The surface this binder covers is part greasy and part polar. One side is a loop rich in proline, leucine and tryptophan; the other is a helical stretch bearing histidine, aspartate and serine. The target is a cytochrome c domain-containing protein from Pseudomonadota, a family whose members typically hold haem through a Cys-X-X-Cys-His motif. The binder is a nanobody, a single antibody domain with three variable loops.

Target sequence: MIQLTPVSAALDTARQAELLYLLKHDCGSCHGMTRKGGLGPPLLPENLRDRPPMFMENTVLDGRPGTPMPPWRGLLTEQEVRWLVEAIRRGEGL

Starting binder sequence: EVQLVESGGGLVQAGGSLRLSCVASGITLGYHAQAWYRQPPGNERDWVATIYQDKTSYADSVKGRFTVSRDNAKNTLYLQMNSLEPEDTATYYCWDFANAIWGQGTLVTVSS

Here is the predicted structure of the unmutated complex.
Amino acid sequence: MIQLTPVSAALDTARQAELLYLLKHDCGSCHGMTRKGGLGPPLLPENLRDRPPMFMENTVLDGRPGTPMPPWRGLLTEQEVRWLVEAIRRGEGL
Amino acid sequence: EVQLVESGGGLVQAGGSLRLSCVASGITLGYHAQAWYRQPPGNERDWVATIYQDKTSYADSVKGRFTVSRDNAKNTLYLQMNSLEPEDTATYYCWDFANAIWGQGTLVTVSS
Repeated sequence: MIQLTPVSAALDTARQAELLYLLKHDCGSCHGMTRKGGLGPPLLPENLRDRPPMFMENTVLDGRPGTPMPPWRGLLTEQEVRWLVEAIRRGEGL
Repeated sequence: EVQLVESGGGLVQAGGSLRLSCVASGITLGYHAQAWYRQPPGNERDWVATIYQDKTSYADSVKGRFTVSRDNAKNTLYLQMNSLEPEDTATYYCWDFANAIWGQGTLVTVSS
């Protein structure tokens, strides 16, 4: 039996706050503290409207080889990455 | 002033080991993610390993041979490199994600 991963609704509020802190600081250093871009592309909701959420999730998990965007797989779970991508797409923490 | 200072590089024969250190000042490493990157001669900077909280992740080329760790009391990031190969020859850089800063780098040369 394979182990089922928790759904994103199972992340407690403390973990959500940790992910938003990571997003602001550790992601924001390259994507902008207000997500208007920098070394990395902008991450505002209007910049992401036409991108499939799965593409964004895979980019975070696997990185972009040959660029400064490293893989986050193994550091964040797939559930955490899904939650984070949805938070980014709705402009959470802005 | 925020700084990262790498040390511990040098010349080593294939099969040998080195431990790199990255001492941080002006920031607290334990609240953020850090990584090691390396730049082989004449090539782009490549990701090696990341540490975030109690989790680590490694490039396929170094898995099982390299270990990243952090000593929060000393505000120092480490990279233990075992079973070194000539292909590991590079300048190694530590990186702090929250400040988007590099150290000056430490050269590792692995001879056959």

Numbering runs sequentially along each chain shown, not by an antibody scheme. Structures and outcomes alike are computed from predicted complexes judged at the interface; nothing here is measured.

In the starting model, the binder's first loop places His32 and Ala33 near target residues Tyr21, His25, Asp26 and Trp72. The second loop runs along Leu22, Leu75 and Leu76, with Ser57 hydrogen-bonding to the backbone of Arg73. The third loop sets Phe97 against Asp26, Pro70 and Trp72, while Ala98 lies on His25. Each variant below is compared with the reference, meaning the best design so far.

How does Phe97Val, in the third loop, rate for affinity: positive, negative or null? Positive, most likely, and Val97 enters the reference. Phe97 packs on the target's Asp26, Pro70 and Trp72; Val97 keeps only Asp26, along with the backbone hydrogen bond to Ser29. Around it, the binder's Tyr52 now reaches Trp72, Trp95 hydrogen-bonds to the backbone of Pro68, and Trp102 packs on Pro68, though Trp47 loses Pro70 and Tyr52 loses Leu76. Perhaps the smaller side chain leaves its neighbours room to settle.

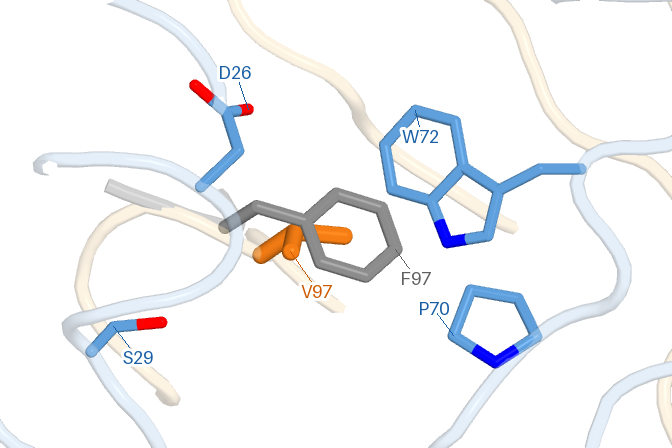
Phe97Val, with the old side chain in gray, the new one in orange, and target residues Asp26, Ser29, Pro70 and Trp72 in blue. These views use one predicted model apiece and draw its polar contacts as dashes; a bond that most other predictions lack is treated as absent in the text.

Does Tyr52Arg, in the second loop, confer improved recognition of the target? No, recognition is predicted to worsen greatly, and Tyr52 stays. In the reference, Tyr52 packs on the target's Leu22, Trp72 and Leu75. With Arg52 the model finds no placement it can trust, so no new contacts can be read. A likely reason is that a charged side chain is a poor substitute for an aromatic ring among greasy residues.

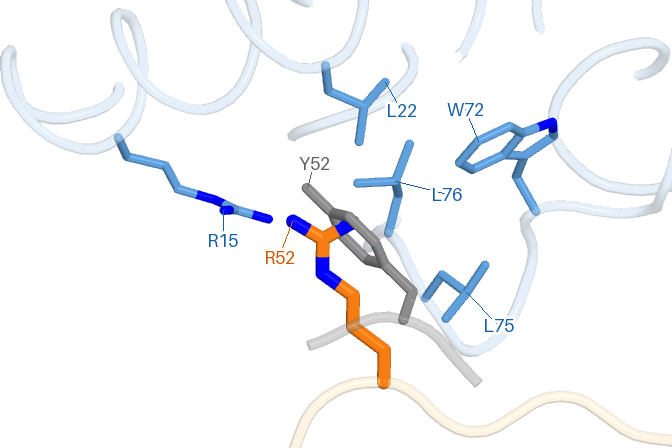
Tyr52Arg, shown with target residues Arg15, Leu22, Trp72, Leu75 and Leu76.

If Ala33Pro were made in the first loop, would binding to the target suffer? No, it is predicted to hold steady, and the reference keeps Ala33. Ala33 packs on the target's Trp72 and makes a backbone hydrogen bond to Asp26. Pro33 loses that bond but packs on both residues. Next door, the binder's His32 lets go of His25 and Asp26. The ring's extra packing may roughly offset these losses.

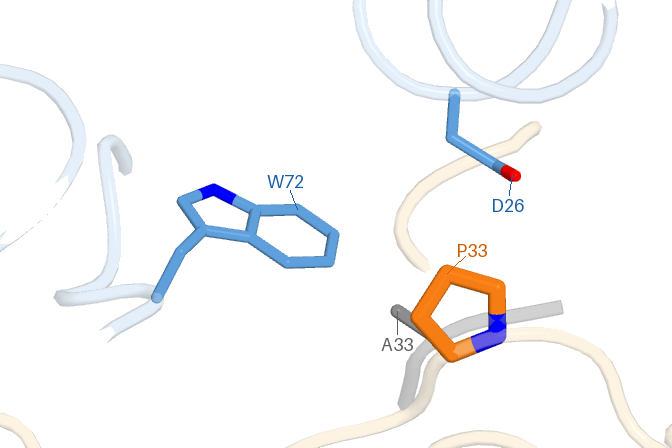
Ala33Pro, shown with target residues Asp26 and Trp72.

How does the pair Ala33Val and Thr56Tyr rate for affinity? Negative, most likely, so neither substitution is kept. Val33 retains the backbone hydrogen bond to the target's Asp26 and packs on Asp26 as well as Trp72. Tyr56, in the second loop, only grazes Gly74 and Leu75, just as Thr56 does. His32 again loses His25 and Asp26, but the Pro33 variant shows the same loss without a penalty. The contacts therefore don't explain the drop, and the pair can't be split.

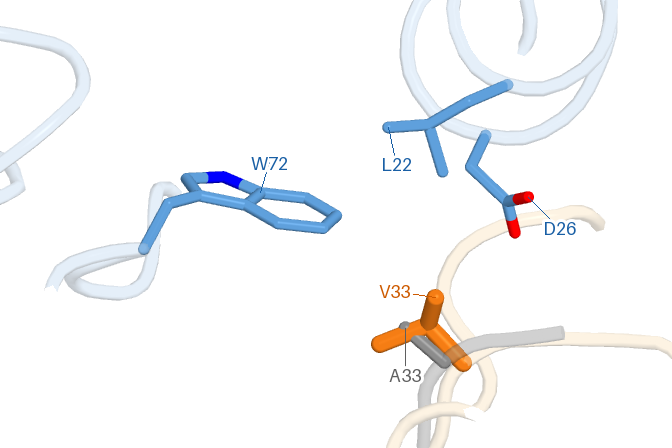
Ala33Val, shown with target residues Leu22, Asp26 and Trp72.

Does combining Ala33Tyr with Lys55Phe, in the first and second loops, improve recognition? No, recognition is expected to fall sharply, and the reference is unchanged. Ala33 has its contacts with the target's Asp26 and Trp72, and Lys55 packs on Leu75. With both substitutions in place, the predicted complex is too uncertain to show what replaces them. Tyrosine is far bulkier than alanine and may not fit at 33, but the loss of lysine at 55 could matter just as much.

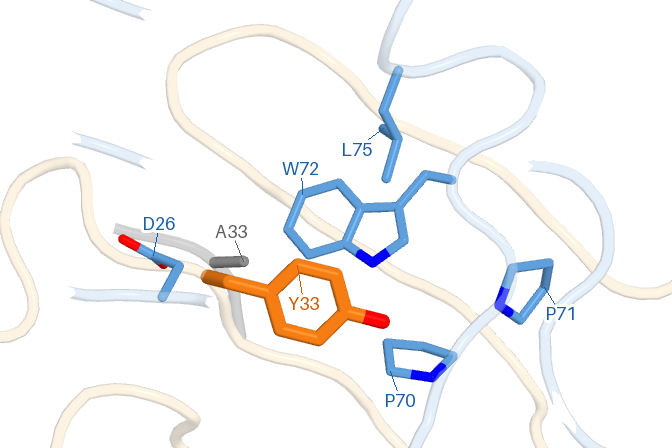
Ala33Tyr, with the variant laid onto the earlier design's pose, shown with target residues Asp26, Pro70, Pro71, Trp72 and Leu75.

If Tyr31Val and Ser57Pro were made together, would binding suffer? Yes, the model expects weaker binding, and both original residues stay. Tyr31, in the first loop, has no lasting contact with the target, and Val31 only grazes Tyr21. Ser57, in the second loop, packs on Leu75 and hydrogen-bonds to the backbone of Arg73; Pro57 keeps the packing alone. Lys55 gains a hydrogen bond to the backbone of Leu75 and Glu44 packs on Gly66, while Tyr52 loses Trp72 and Trp95 loses its bond to Pro68. Proline's side chain cannot hydrogen-bond, which may contribute, though the pair is not separated.

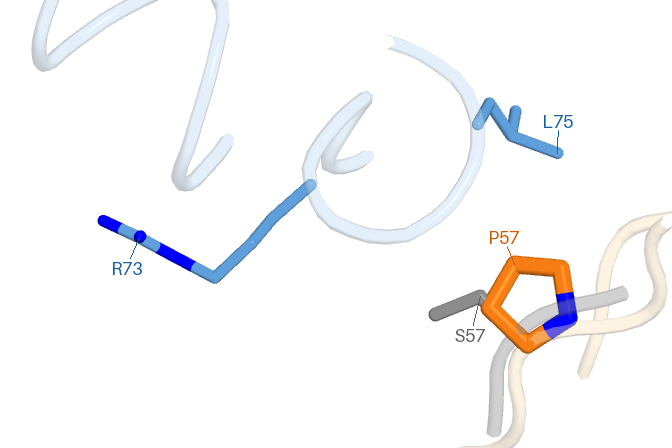
Ser57Pro, shown with target residues Arg73 and Leu75.

How does Tyr52Trp, in the second loop, rate for affinity? Null, most likely, so Tyr52 remains in the reference. Trp52 keeps all three of tyrosine's partners on the target, Leu22, Trp72 and Leu75, and adds Arg15 and Leu76. One large aromatic ring replaces another, which may be why little changes; the extra contacts bring no predicted gain.

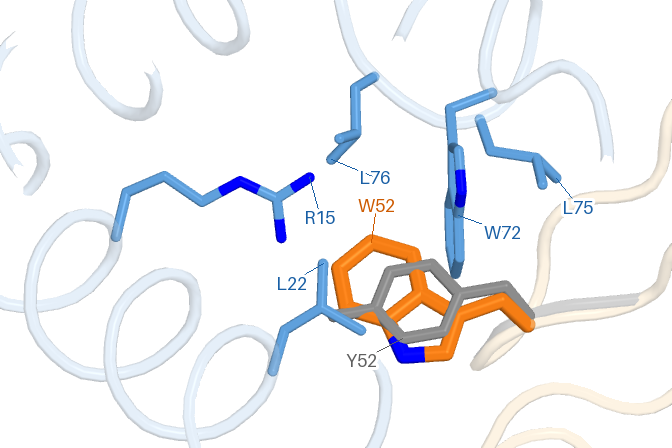
Tyr52Trp, shown with target residues Arg15, Leu22, Trp72, Leu75 and Leu76.

Does the second-loop pair Tyr52Leu and Gln53Tyr confer improved recognition? No; recognition is predicted to be unaffected, and the reference stands. Leu52 still packs on the target's Leu22 and Leu75 but gives up Trp72, which the binder's Val97 now touches instead. Gln53 has only faint contact with Arg15 and Glu18, and Tyr53 has none that lasts. Trp95 also loses its hydrogen bond to the backbone of Pro68. Leucine is still greasy, which probably suits these leucine neighbours.

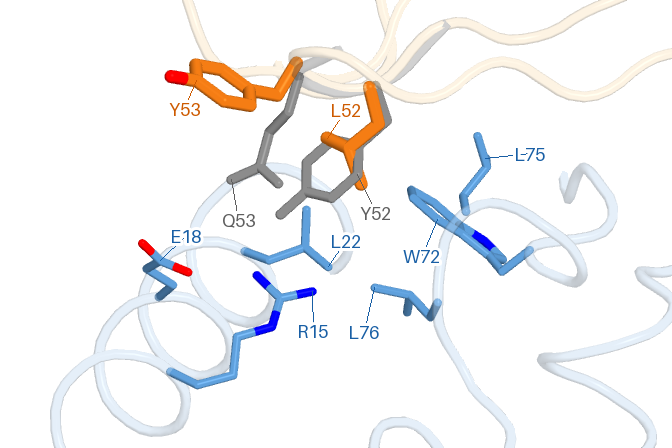
Tyr52Leu and Gln53Tyr, shown with target residues Arg15, Glu18, Leu22, Trp72, Leu75 and Leu76.

If Ala33Pro and Ala98Arg were made together, in the first and third loops, would binding suffer? No, binding is predicted to improve, and both substitutions join the reference. Ala98 only brushes the target's His25, Asp26 and Ser29, whereas Arg98 packs on His25 and Asp26 and forms a salt bridge with Asp26. Pro33 again trades its backbone hydrogen bond for packing on Asp26 and Trp72. Glu44 gains Gly66, while His32 loses Tyr21, His25 and its bond to Asp26. Opposite charges meeting at Asp26 are a plausible source of the gain. Pro33 alone is neutral against this same reference, so the gain seems to need Arg98, by itself or with Pro33.

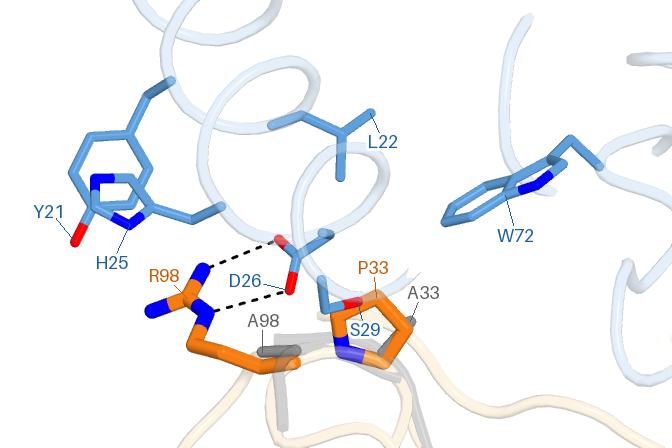
Ala98Arg and Ala33Pro, shown with target residues Tyr21, Leu22, His25, Asp26, Ser29 and Trp72.

How does the third-loop pair Val97Phe and Arg98Ala rate for affinity? Negative, most likely, and Val97 and Arg98 are retained. Phe97 regains packing on the target's Pro70 and Trp72 while keeping Asp26 and Ser29. Ala98 makes a backbone hydrogen bond to Asp26 but loses the salt bridge and the packing on His25. His32 recovers Tyr21 and Asp26, and Glu44 loses Gly66. Losing the charge pairing probably hurts, although the two substitutions arrive together.

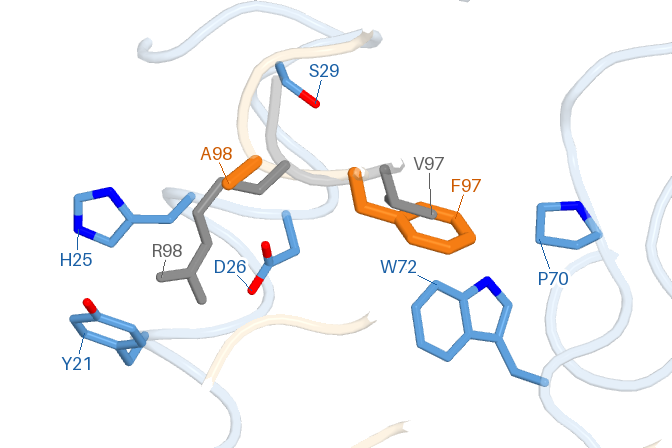
Val97Phe and Arg98Ala, shown with target residues Tyr21, His25, Asp26, Ser29, Pro70 and Trp72.

Does the pair Val97Ile and Arg98His, at the same two positions, confer improved recognition? Yes, recognition is predicted to improve, and both substitutions are carried forward. Ile97 keeps the backbone hydrogen bond to the target's Ser29 but no longer packs on Asp26. His98 gives up the salt bridge, yet it hydrogen-bonds to Asp26 and packs on His25. Trp95 regains its hydrogen bond to the backbone of Pro68. Histidine offers both a polar group for Asp26 and an aromatic ring for His25, which may help, but the share owed to Ile97 is unknown.

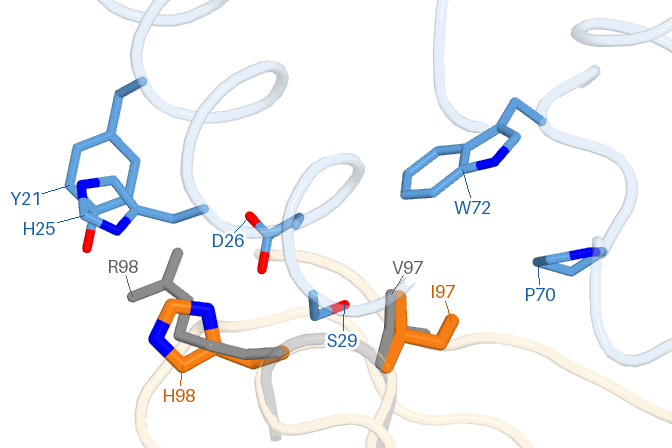
Arg98His and Val97Ile, shown with target residues Tyr21, His25, Asp26, Ser29, Pro70 and Trp72.

If Tyr52His and His98Thr were made, in the second and third loops, would binding suffer? Yes, a large loss is predicted, and the reference is untouched. Tyr52 packs firmly on the target's Leu22, Trp72 and Leu75; His52 merely skims them and Asp26. Thr98 keeps the hydrogen bond to Asp26 but loses His25. Ile97 picks up Asp26, and Trp95 loses its bond to Pro68. Histidine is smaller and more polar than tyrosine, so it may suit the greasy patch less well, though Thr98 could share the blame.

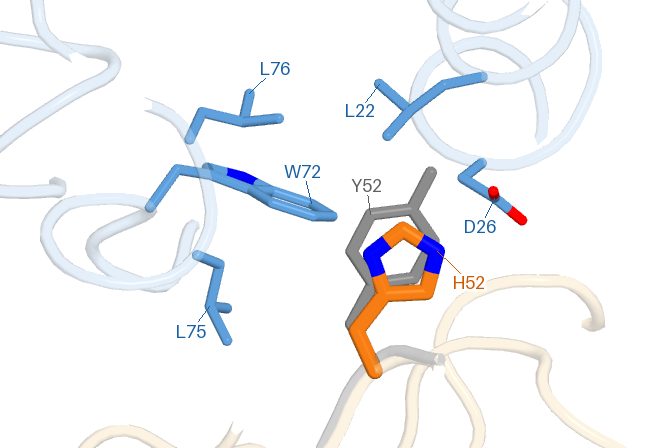
Tyr52His, shown with target residues Leu22, Asp26, Trp72, Leu75 and Leu76.

How does Ser57Trp, in the second loop, rate for affinity? Strongly negative, most likely, so Ser57 stays. Ser57 hydrogen-bonds to the backbone of the target's Arg73 and packs on Leu75. With Trp57 the model can't position the binder reliably, and nothing can be said about new contacts. Tryptophan is much larger than serine and probably doesn't fit in this close spot.

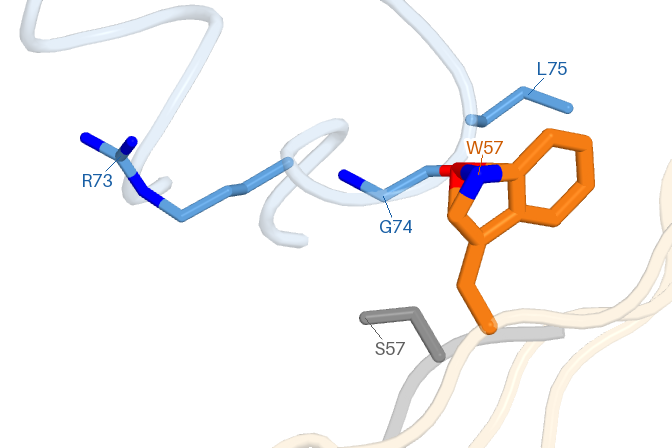
Ser57Trp, shown with target residues Arg73, Gly74 and Leu75.

Does the pair Ser57Asp and His98Ile, in the second and third loops, confer improved recognition? No, recognition is predicted to worsen greatly, and both are dropped. The reference has Ser57 on the target's Arg73 and Leu75, and His98 on His25 and Asp26. No dependable arrangement emerges for the variant. Isoleucine's side chain cannot hydrogen-bond to Asp26, which is one likely cause, but Asp57 can't be cleared.

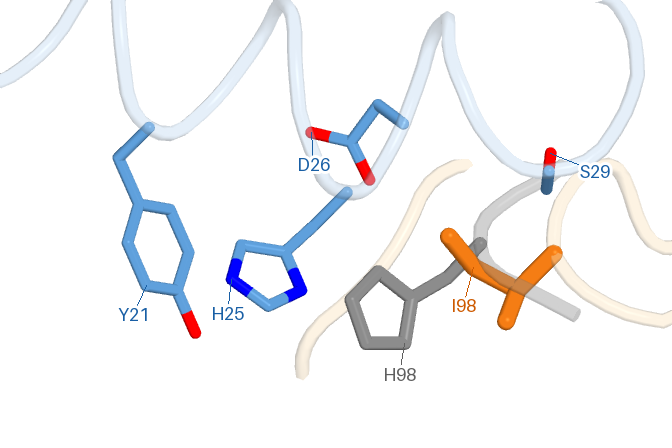
His98Ile, shown with target residues Tyr21, His25, Asp26 and Ser29.

If Pro33Ala and Tyr52Trp were made together, in the first and second loops, would binding suffer? Yes, weaker binding is predicted, and Pro33 and Tyr52 remain. Ala33 packs on the target's Asp26 but loses Trp72. Trp52 keeps tyrosine's contacts and adds Leu76. Ile97 gains Asp26, while Lys55 comes close to Arg15, where like charges should repel. That repulsion may contribute. Each exchange looked neutral in an earlier reference, so the loss may depend on the pairing or on the changed surroundings.

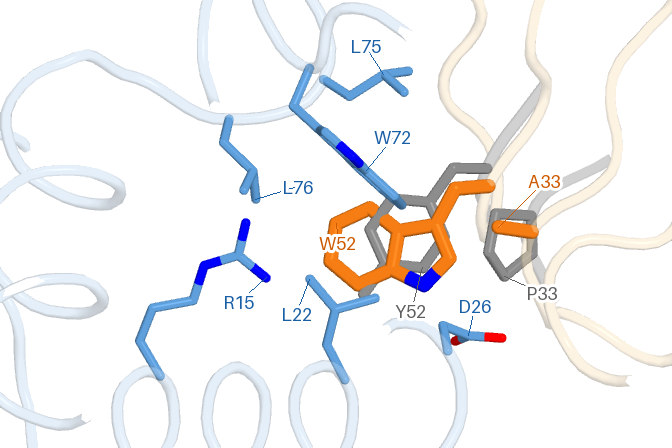
Tyr52Trp and Pro33Ala, shown with target residues Arg15, Leu22, Asp26, Trp72, Leu75 and Leu76.

How does the second-loop pair Lys55Gly and Ser57Pro rate for affinity? Strongly negative, most likely, and the reference holds. Lys55 and Ser57 both pack on the target's Leu75, and Ser57 also bonds to the backbone of Arg73. The variant yields no trustworthy interface to compare. Glycine has no side chain to pack, and proline's cannot hydrogen-bond, so either substitution could be responsible.

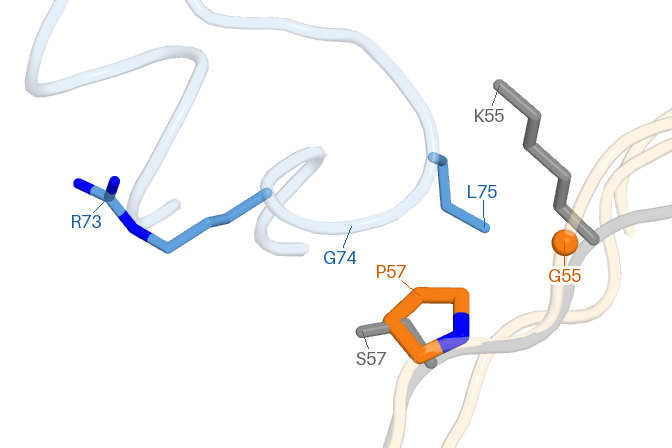
Ser57Pro and Lys55Gly, with the variant laid onto the earlier design's pose, shown with target residues Arg73, Gly74 and Leu75.

Does the pair Thr50Val and His98Thr, in the second and third loops, confer improved recognition? No, a steep decline is predicted, and neither is adopted. Val50 still packs on the target's Leu75, as Thr50 does. Thr98 keeps its hydrogen bond to Asp26 but loses His25. Tyr37 gains a bond to the backbone of Thr67, and Asp46 gains Pro65 and the backbone of Gly66, while Ser57 loses its packing on Leu75. Threonine has no ring to set against His25, a plausible weakness, but Val50 is not ruled out.

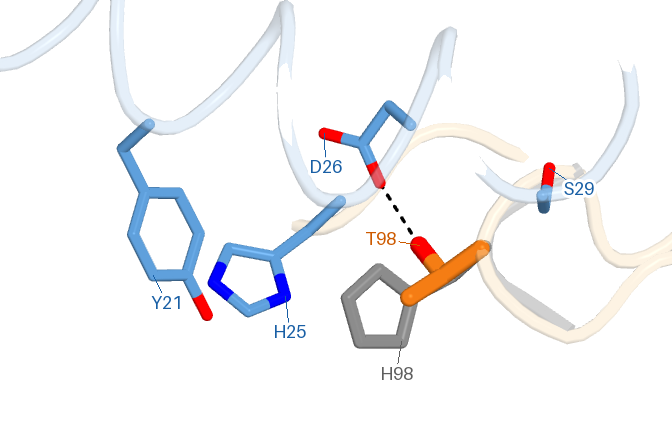
His98Thr, shown with target residues Tyr21, His25, Asp26 and Ser29.

If Asn99Leu were made in the third loop, would binding suffer? Yes, severely, by prediction, so Asn99 is kept. Asn99 touches the target's Ser29 only lightly, and Leu99 has no lasting contact. Trp95 also loses its hydrogen bond to the backbone of Pro68, but an earlier variant loses that bond and holds steady. The contacts don't account for so large a fall.

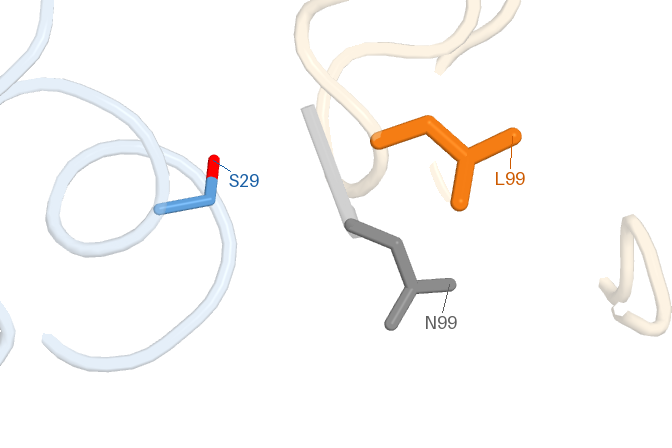
Asn99Leu, shown with target residue Ser29.

How does the pair Thr50Met and Ile97Asn, in the second and third loops, rate for affinity? Negative, most likely, and the reference stays as it is. Met50 packs on the target's Pro70 and Trp72 as well as Leu75. Asn97 keeps the backbone bond to Ser29 and adds a side-chain bond to the backbone of Asp26. His98 gains Tyr21 and a backbone bond to Asp26, while Trp95 loses its bond to Pro68. Most of these changes look favorable, so the contacts leave the result unexplained.

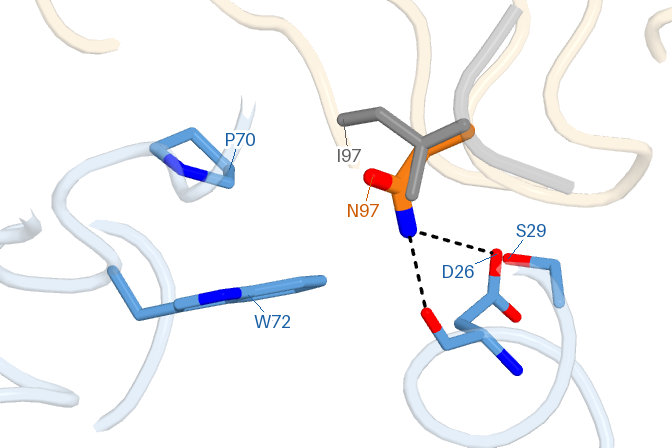
Ile97Asn, shown with target residues Asp26, Ser29, Pro70 and Trp72.

Which design stands at the end? It is the one carrying Pro33, Ile97 and His98, predicted to be far better than the starting design.

Final binder sequence: EVQLVESGGGLVQAGGSLRLSCVASGITLGYHPQAWYRQPPGNERDWVATIYQDKTSYADSVKGRFTVSRDNAKNTLYLQMNSLEPEDTATYYCWDIHNAIWGQGTLVTVSS

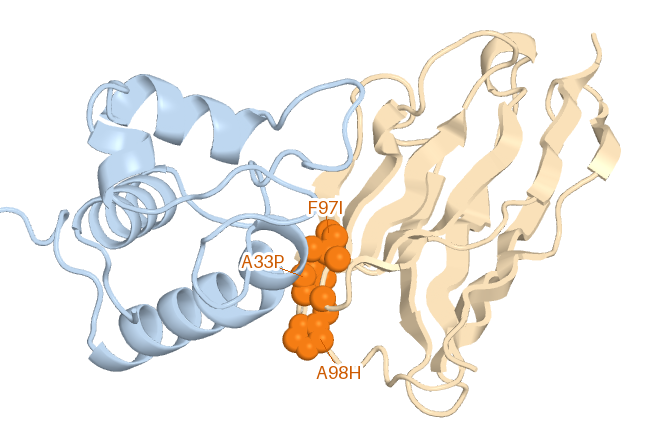
The whole final complex, with the target in pale blue, the binder in pale orange, and the side chains that differ from the start as orange spheres.

What, then, does this target want from a binder? The predictions favor a polar side chain at 98 that can reach Asp26 and also lie against His25. Arginine and histidine there appear in improving pairs; alanine, threonine and isoleucine appear in losing ones. At 97, valine alone beats phenylalanine, and isoleucine serves in the final design; asparagine appears only in a losing pair. Position 33 accepts proline or alanine, though their ranking may depend on the surroundings, and valine and tyrosine there fare poorly in company.

Along Leu22, Trp72 and Leu75, position 52 favors a greasy or aromatic side chain. Tyrosine and tryptophan look interchangeable in one setting, and leucine is tolerated alongside a change at 53. Arginine is clearly disfavored, and histidine is suspect. Serine at 57 is best left alone: tryptophan fails by itself, and proline and aspartate fail in pairs. Keeping Lys55 and Thr50 is also prudent, though their replacements were never tested singly. Asn99 should stay, even though its contacts don't show why. Trp95, Trp102 and Tyr37 gather around Pro68 in the final model, but none of them was varied, so their importance remains an inference.